# Reshaping a nanobody against a bacterial acyl carrier protein dehydratase

The target was a gammaproteobacterial 3-hydroxymyristoyl/3-hydroxydecanoyl-(acyl carrier protein) dehydratase, or possibly one domain of it: MPEPFIVEADAPCVQGHFPGMPVVPGAWVLGKVHAALLARYPDCRVEALKKVKFLAPLLPDQTARISIDDRRWPRVHVSVEHPIEAADTVQILDASFVMSAA

The starting binder was a 122-residue nanobody: QVQLQESGGGLVQPGGSLRLSCAASGFTEIVLYSSWVRQAPGEGREWVSRILPFFGSIYYADSVKGRFTIARDNVKNTLYLLMDSLKSDDTAVYYCARAVVGEYGSEMIEYWGQGTQVTVSS

Predicted starting complex, target first:
Amino acid sequence: MPEPFIVEADAPCVQGHFPGMPVVPGAWVLGKVHAALLARYPDCRVEALKKVKFLAPLLPDQTARISIDDRRWPRVHVSVEHPIEAADTVQILDASFVMSAA
Amino acid sequence: QVQLQESGGGLVQPGGSLRLSCAASGFTEIVLYSSWVRQAPGEGREWVSRILPFFGSIYYADSVKGRFTIARDNVKNTLYLLMDSLKSDDTAVYYCARAVVGEYGSEMIEYWGQGTQVTVSS
């Protein structure tokens, strides 16, 4: 289920982190993914990471959407995408997690 | 260039204690987890403990739960394994590992140290 988020250009995470290139840091994108996982699975936590790829930068004020695929539970696949045109997207992050009881 | 260097291994009697250290240098990437892994003679590698500070998770293998403690010093960029109540089954080379990812165009990479020998014998 896609969960949208935006990081504004004046947000502290953008300011000063990459001088001359105002991008959303990968750690902040992972933070949003973590929050989405905890919201979806409130009695669970991340036990392990199997794969993490940062595929493209997310710019400030761009909408990003988080998609969670749990068909191979407890292994959960997550993608973060930024829509650019009708039906097209830019893939920002691709990751695989192992979840366990909190 | 990134490096992990373990230290603190040695010979200890059963019931004794050791503290292993893993000094990290050259890392500028996002750290996803840090872990201790051991390999006994003639055996495969066994995950001992893992810390995922970004996700607020710490895990221990059942074989060491209650006896070993993983800890991190962010200022010194050093990972520790405090081992108590050591048994002969704990004899192994202990490695630290760190999984990191850079920014755009990168993927998770796991780095390993050279290992430190722990020997528990009476």

The site combined a stretch of strand from Arg45 to Phe54, the following loop with Ala56 and Pro57, and a helical surface from Gly26 to His34. The nanobody's CDR2 covered the helix and the start of the strand, CDR3 made backbone hydrogen bonds farther along, and CDR1 added hydrophobic packing.

Numbering is sequential along each chain and follows no antibody scheme. All structures and binding effects here were computed, so however plausible they look, they remain unmeasured predictions. Each round was compared with the current lead, initially the starting nanobody.

## Round 1: S106M

The CDR3 swap S106M was predicted to be strongly unfavorable for binding. Ser106 had made a backbone-to-backbone hydrogen bond with target Phe54, and the variant had no reliable pose. Methionine offers the same backbone groups, so its longer side chain may have been hard to accommodate.

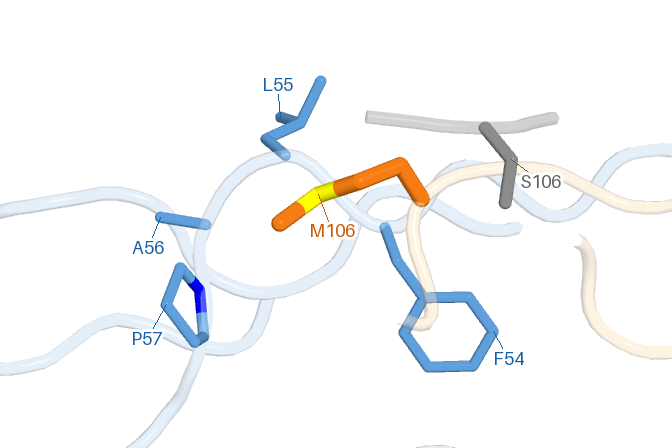
S106M near target Phe54, Leu55, Ala56 and Pro57, with the old side chain gray, the new one orange and target residues blue. Dashes in these pictures mark polar contacts in a single prediction; the description keeps to bonds found in a majority of the models.

## Round 2: Y104T

Next came Y104T, whose predicted binding was far weaker than the current lead's. Tyr104 in CDR3 had rested against target Ala56 and Pro57, whereas the threonine variant could not be placed with confidence. A short, partly polar side chain probably covered this nonpolar loop poorly.

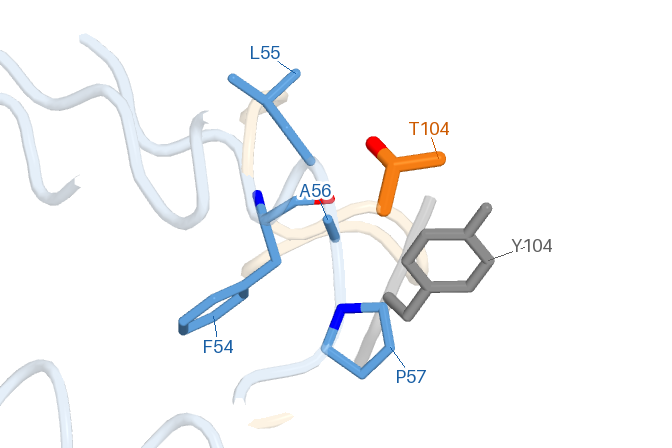
Y104T overlaid on the earlier pose, beside target Phe54 through Pro57.

## Round 3: S57Q, V101I, M108V

With S57Q, V101I and M108V together, modelled binding deteriorated sharply. Ser57 had hydrogen-bonded to the backbone of target Val46, Val101 had touched target Phe54, and Met108 had lain against target Leu49, Lys50 and Val52. No dependable complex emerged, and this round alone could not apportion the blame.

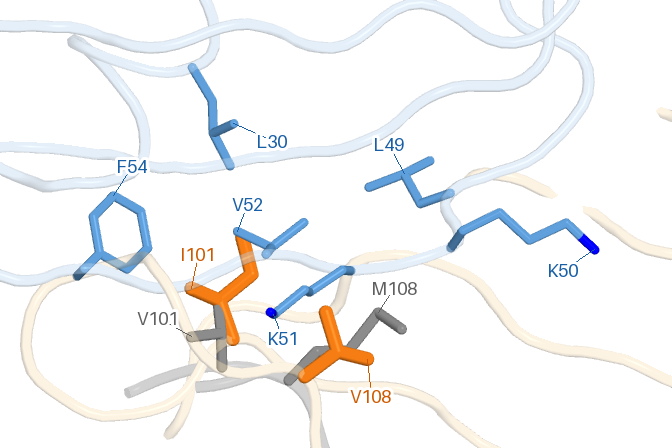
M108V and V101I on the earlier pose, with target Leu49, Val52 and Phe54.

## Round 4: L52K

The computed effect of L52K was highly unfavorable. Leu52 in CDR2 had packed against target Glu47 and Ala48, and the lysine variant found no convincing position. Lysine might seem a natural partner for that glutamate, but close nonpolar packing apparently mattered more than a possible charge pair.

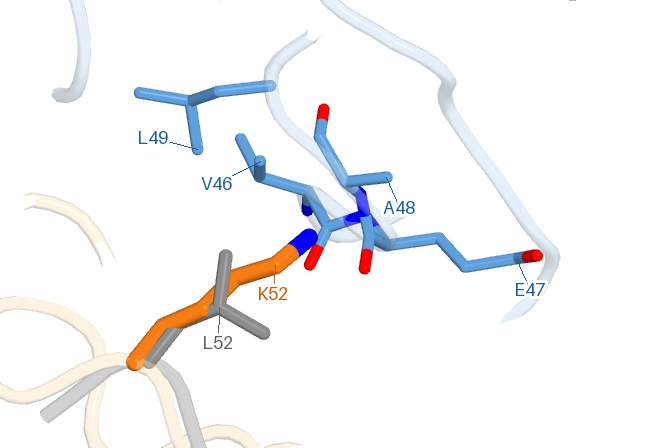
L52K superposed on the earlier pose, alongside target Val46 through Leu49.

## Round 5: F54R

The variant assessed here was F54R, predicted to bind far more weakly than the current lead. The binder's own Phe54, in CDR2, had covered target Ala27, Leu30 and Gly31. With arginine the pose became uncertain, plausibly because this nonpolar helical patch offered nothing to compensate a buried charge.

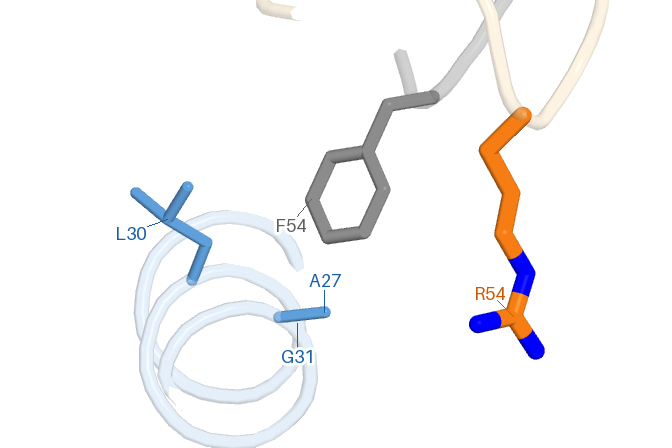
F54R on the earlier pose, facing target Ala27, Leu30 and Gly31.

## Round 6: E103L, E107H, M108D

For the CDR3 combination E103L, E107H and M108D, predicted binding fell steeply. Glu103 had only grazed target Phe54, but Glu107 had formed a salt bridge with target Lys53, and Met108 had packed along the strand. No trustworthy pose remained. Losing the charge pair or the hydrophobic packing could each have contributed.

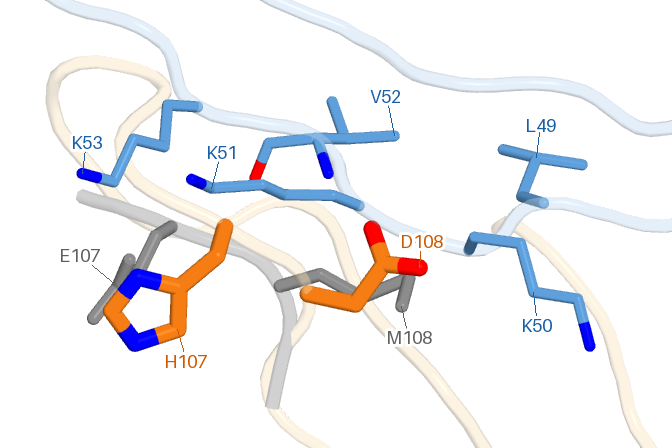
M108D and E107H overlaid on the earlier pose, along target Leu49 through Lys53.

## Round 7: L32D, F54M, M108Y

Together, L32D, F54M and M108Y were very unfavorable for modelled binding. Leu32 in CDR1 had shared target Leu49 and Val52 with Met108, while binder Phe54 had covered the helix. The variant's placement was unresolved. Aspartate seemed ill suited to that greasy surface, though no swap was isolated here.

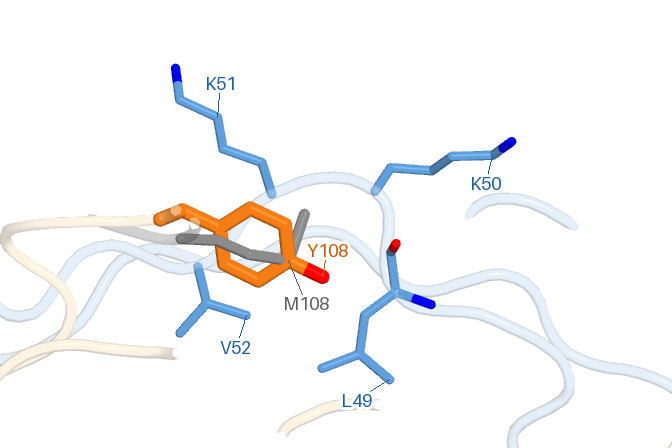
M108Y on the earlier pose, beside target Leu49 through Val52.

## Round 8: M108Q

M108Q was examined alone, and its expected binding was far weaker than the current lead's. Met108 had combined packing on target Leu49, Lys50 and Val52 with a main-chain hydrogen bond to that valine. Glutamine has similar reach yet gave no reliable pose, suggesting that methionine's nonpolar character mattered.

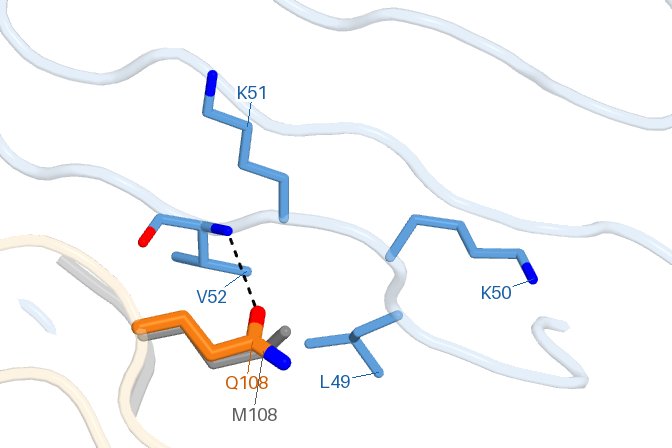
M108Q with target Leu49, Lys50, Lys51 and Val52.

## Round 9: Y104N

For Y104N, computed binding worsened greatly. Tyrosine's contact with target Ala56 and Pro57 gave way to an ill-defined complex. Asparagine thus echoed threonine, strengthening the inference that small polar residues were a poor match for this loop.

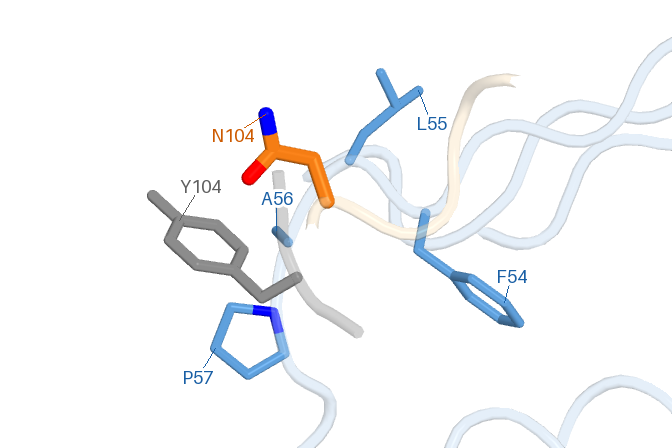
Y104N superposed on the earlier pose, near target Ala56 and Pro57.

## Round 10: M108D

On its own, M108D had a severely unfavorable predicted effect. Where methionine had lain against target Leu49, Lys50 and Val52, aspartate yielded no credible arrangement. The nearby target lysines apparently could not make up for lost hydrophobic contact, and this swap could have sufficed to explain round 6.

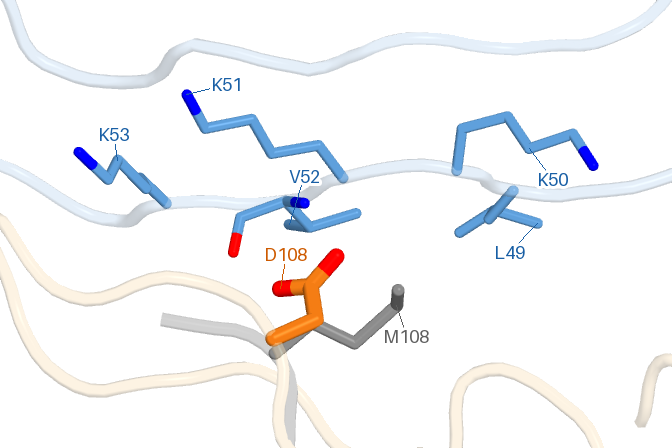
M108D on the earlier pose, along target Leu49 through Lys53.

## Round 11: F54I

Here the variant was F54I, and its predicted binding was stronger than the current lead's. Isoleucine kept the contacts with target Ala27 and Leu30 and gave up the one with Gly31. A compact aliphatic group may have fitted the helix more comfortably than the ring while keeping the patch nonpolar. This design became the current lead.

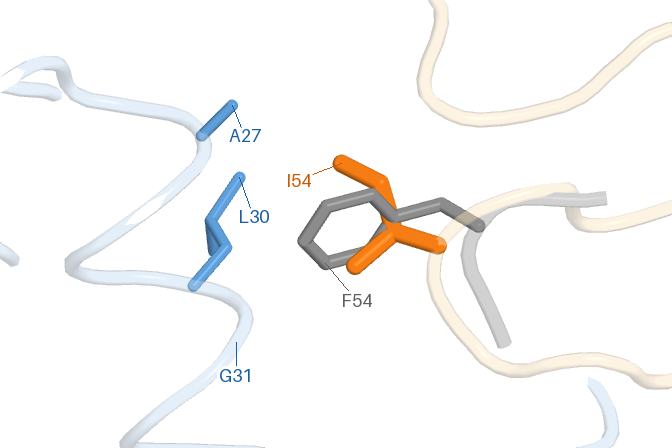
F54I against target Ala27, Leu30 and Gly31.

## Round 12: V101I

With V101I, modelled binding stayed about the same. Val101 in CDR3 had packed on target Val52 and Phe54, and isoleucine also reached target Lys53 without evident benefit, so valine was retained. This tolerance pointed toward S57Q or M108V as the trouble in round 3, although the background had since changed.

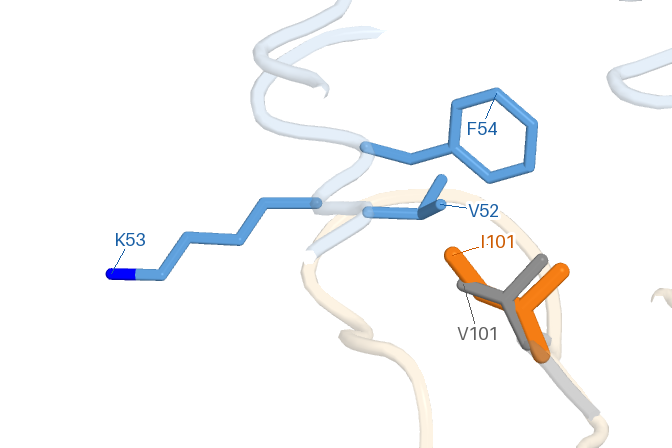
V101I beside target Val52, Lys53 and Phe54.

## Round 13: I109T

The computed effect of I109T was favorable for binding. Neither residue at this CDR3 position touched the target consistently. Elsewhere, binder Ile30 lost contact with target Phe54, and binder Tyr59 lost its packing and hydrogen bond with target Arg45. The contacts did not explain the gain. I109T joined F54I in the current lead.

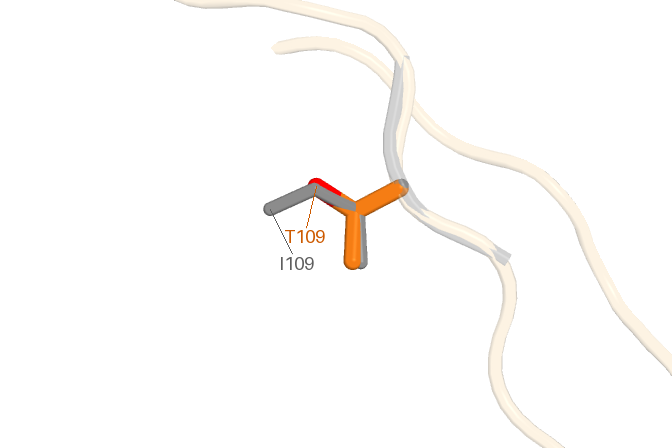
I109T, with no target residue close enough to draw.

## Round 14: F55M

Next was F55M, predicted to bind far more weakly than the current lead. Phe55 in CDR2 had nestled among target His34, Val46, Leu49 and Phe97, its backbone hydrogen-bonding to the histidine. Methionine left the pose in doubt. Hydrophobicity alone seemed insufficient where a broad, rigid ring had bridged helix and strands.

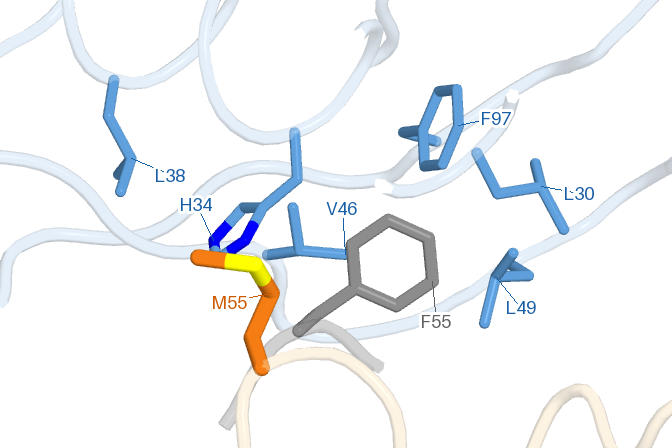
F55M overlaid on the earlier pose, among target His34, Val46, Leu49 and Phe97.

## Round 15: V101W

For V101W, expected binding deteriorated drastically. Valine had fitted against target Val52 and Phe54, but the tryptophan variant could not be positioned reliably. Since isoleucine had been tolerated, there was probably room for an extra carbon but not for an indole.

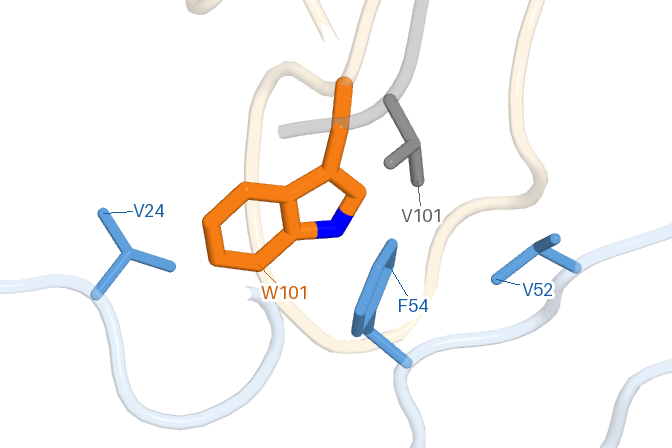
V101W near target Val24, Val52 and Phe54.

## Round 16: F55V

F55V was strongly unfavorable for predicted binding. Phenylalanine's packing with target His34, Val46, Leu49 and Phe97 was again replaced by an uncertain pose. Valine was presumably too short to span these residues, and together with methionine it argued for the ring's size and shape.

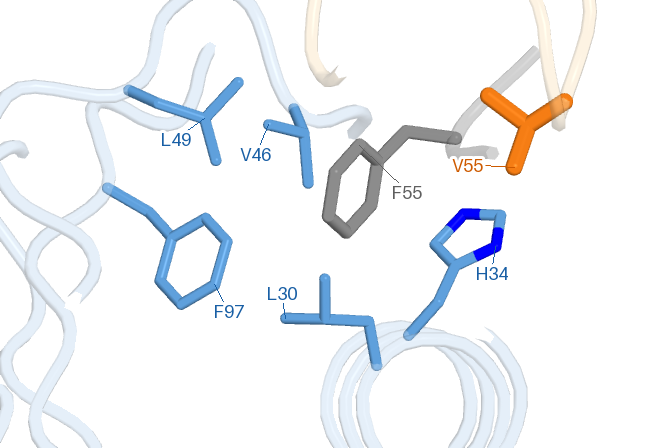
F55V on the earlier pose, with target Leu30, His34, Val46, Leu49 and Phe97.

## Round 17: S57W

The swap assessed here was S57W, and computed binding was much weaker than the current lead's. Ser57 in CDR2 had hydrogen-bonded to the backbone of target Val46, and tryptophan produced no convincing complex. Removing the hydroxyl, crowding a close approach to the strand, or both could account for that.

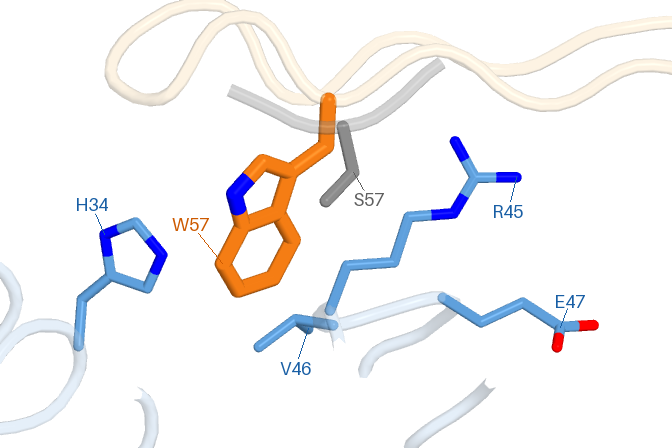
S57W superposed on the earlier pose, near target His34, Arg45, Val46 and Glu47.

## Round 18: E103G, Y104I, G105I

For E103G, Y104I and G105I together, predicted binding improved. Glu103 had packed on target Pro25 and hydrogen-bonded to the backbone of target Gly26, whereas glycine merely brushed target Gly26 and Phe54. Ile104 kept tyrosine's contact with target Pro57 but not Ala56, and Ile105 preserved the backbone pairing with target Phe54. Elsewhere, binder Ile54 lost contact with target Ala27.

These losses did not explain the improvement. Glycine may have let CDR3 relax, while Ile104 supplied nonpolar bulk that threonine and asparagine lacked, but no single swap could be credited. All three entered the current lead.

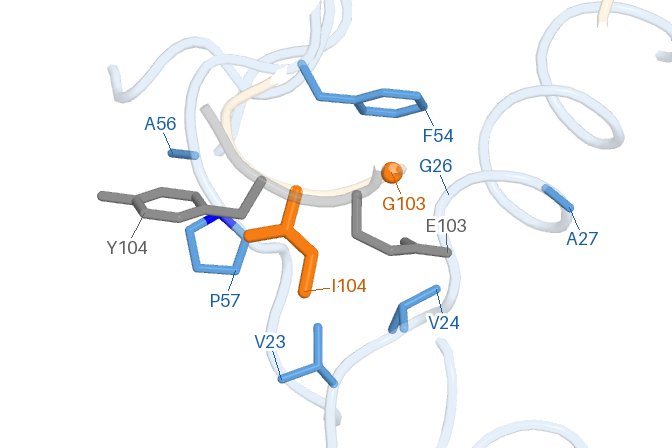
Y104I and E103G with target residues including Gly26, Phe54, Ala56 and Pro57.

## Round 19: I58W

The modelled effect of I58W was roughly neutral for binding. Ile58 in CDR2 had hydrogen-bonded through its backbone to target Arg45, which tryptophan only skimmed. That bond seemed to contribute little, and the swap was not carried forward.

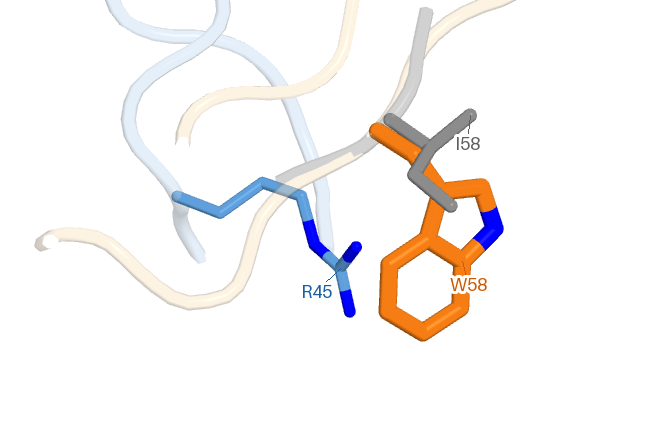
I58W beside target Arg45.

## What this target wants from a binder

The best design carried F54I, E103G, Y104I, G105I and I109T. It had a confidently modelled interface and was predicted to bind far better than the starting nanobody.

Its sequence was: QVQLQESGGGLVQPGGSLRLSCAASGFTEIVLYSSWVRQAPGEGREWVSRILPIFGSIYYADSVKGRFTIARDNVKNTLYLLMDSLKSDDTAVYYCARAVVGGIISEMTEYWGQGTQVTVSS

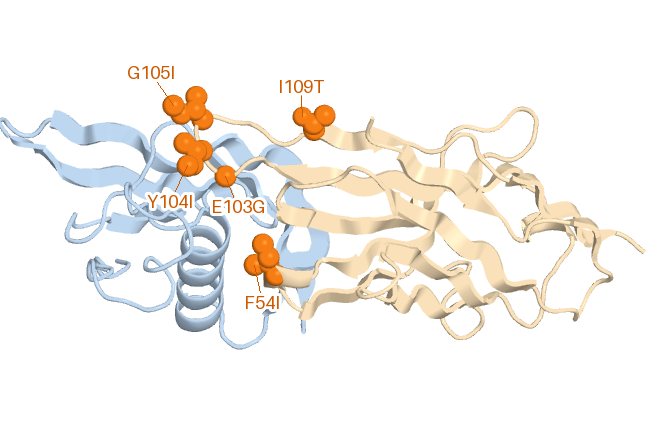
The final complex, with the target pale blue, the binder pale orange and side chains that differ from the start as orange spheres.

The predictions favored hydrophobic packing around a set of backbone hydrogen bonds. In CDR3, binder residues 105 and 106 paired with target Phe54, and Met108 paired with target Val52. The preferred side chains were a small serine at 106, nonpolar methionine at 108, valine or isoleucine at 101, and enough nonpolar bulk at 104 to cover target Pro57. Gly103, Ile104 and Ile105 were supported only as a set, and Thr109 helped without steady target contact.

In CDR2, the predictions favored aromatic Phe55 between helix and strands, compact Ile54 on target Leu30, Leu52 along the strand, and small Ser57 at the backbone of target Val46. Binder Ile30, Leu32, Arg50, Tyr59 and Glu107 also stayed in contact, but none was varied alone.

The swaps to avoid, by these predictions, were positive charge at binder positions 52 or 54, polar or acidic replacements at 108, small polar residues at 104, loss of the ring at 55, and much larger side chains at 57, 101 or 106. Neither an added contact nor a nearby opposite charge guaranteed better predicted binding.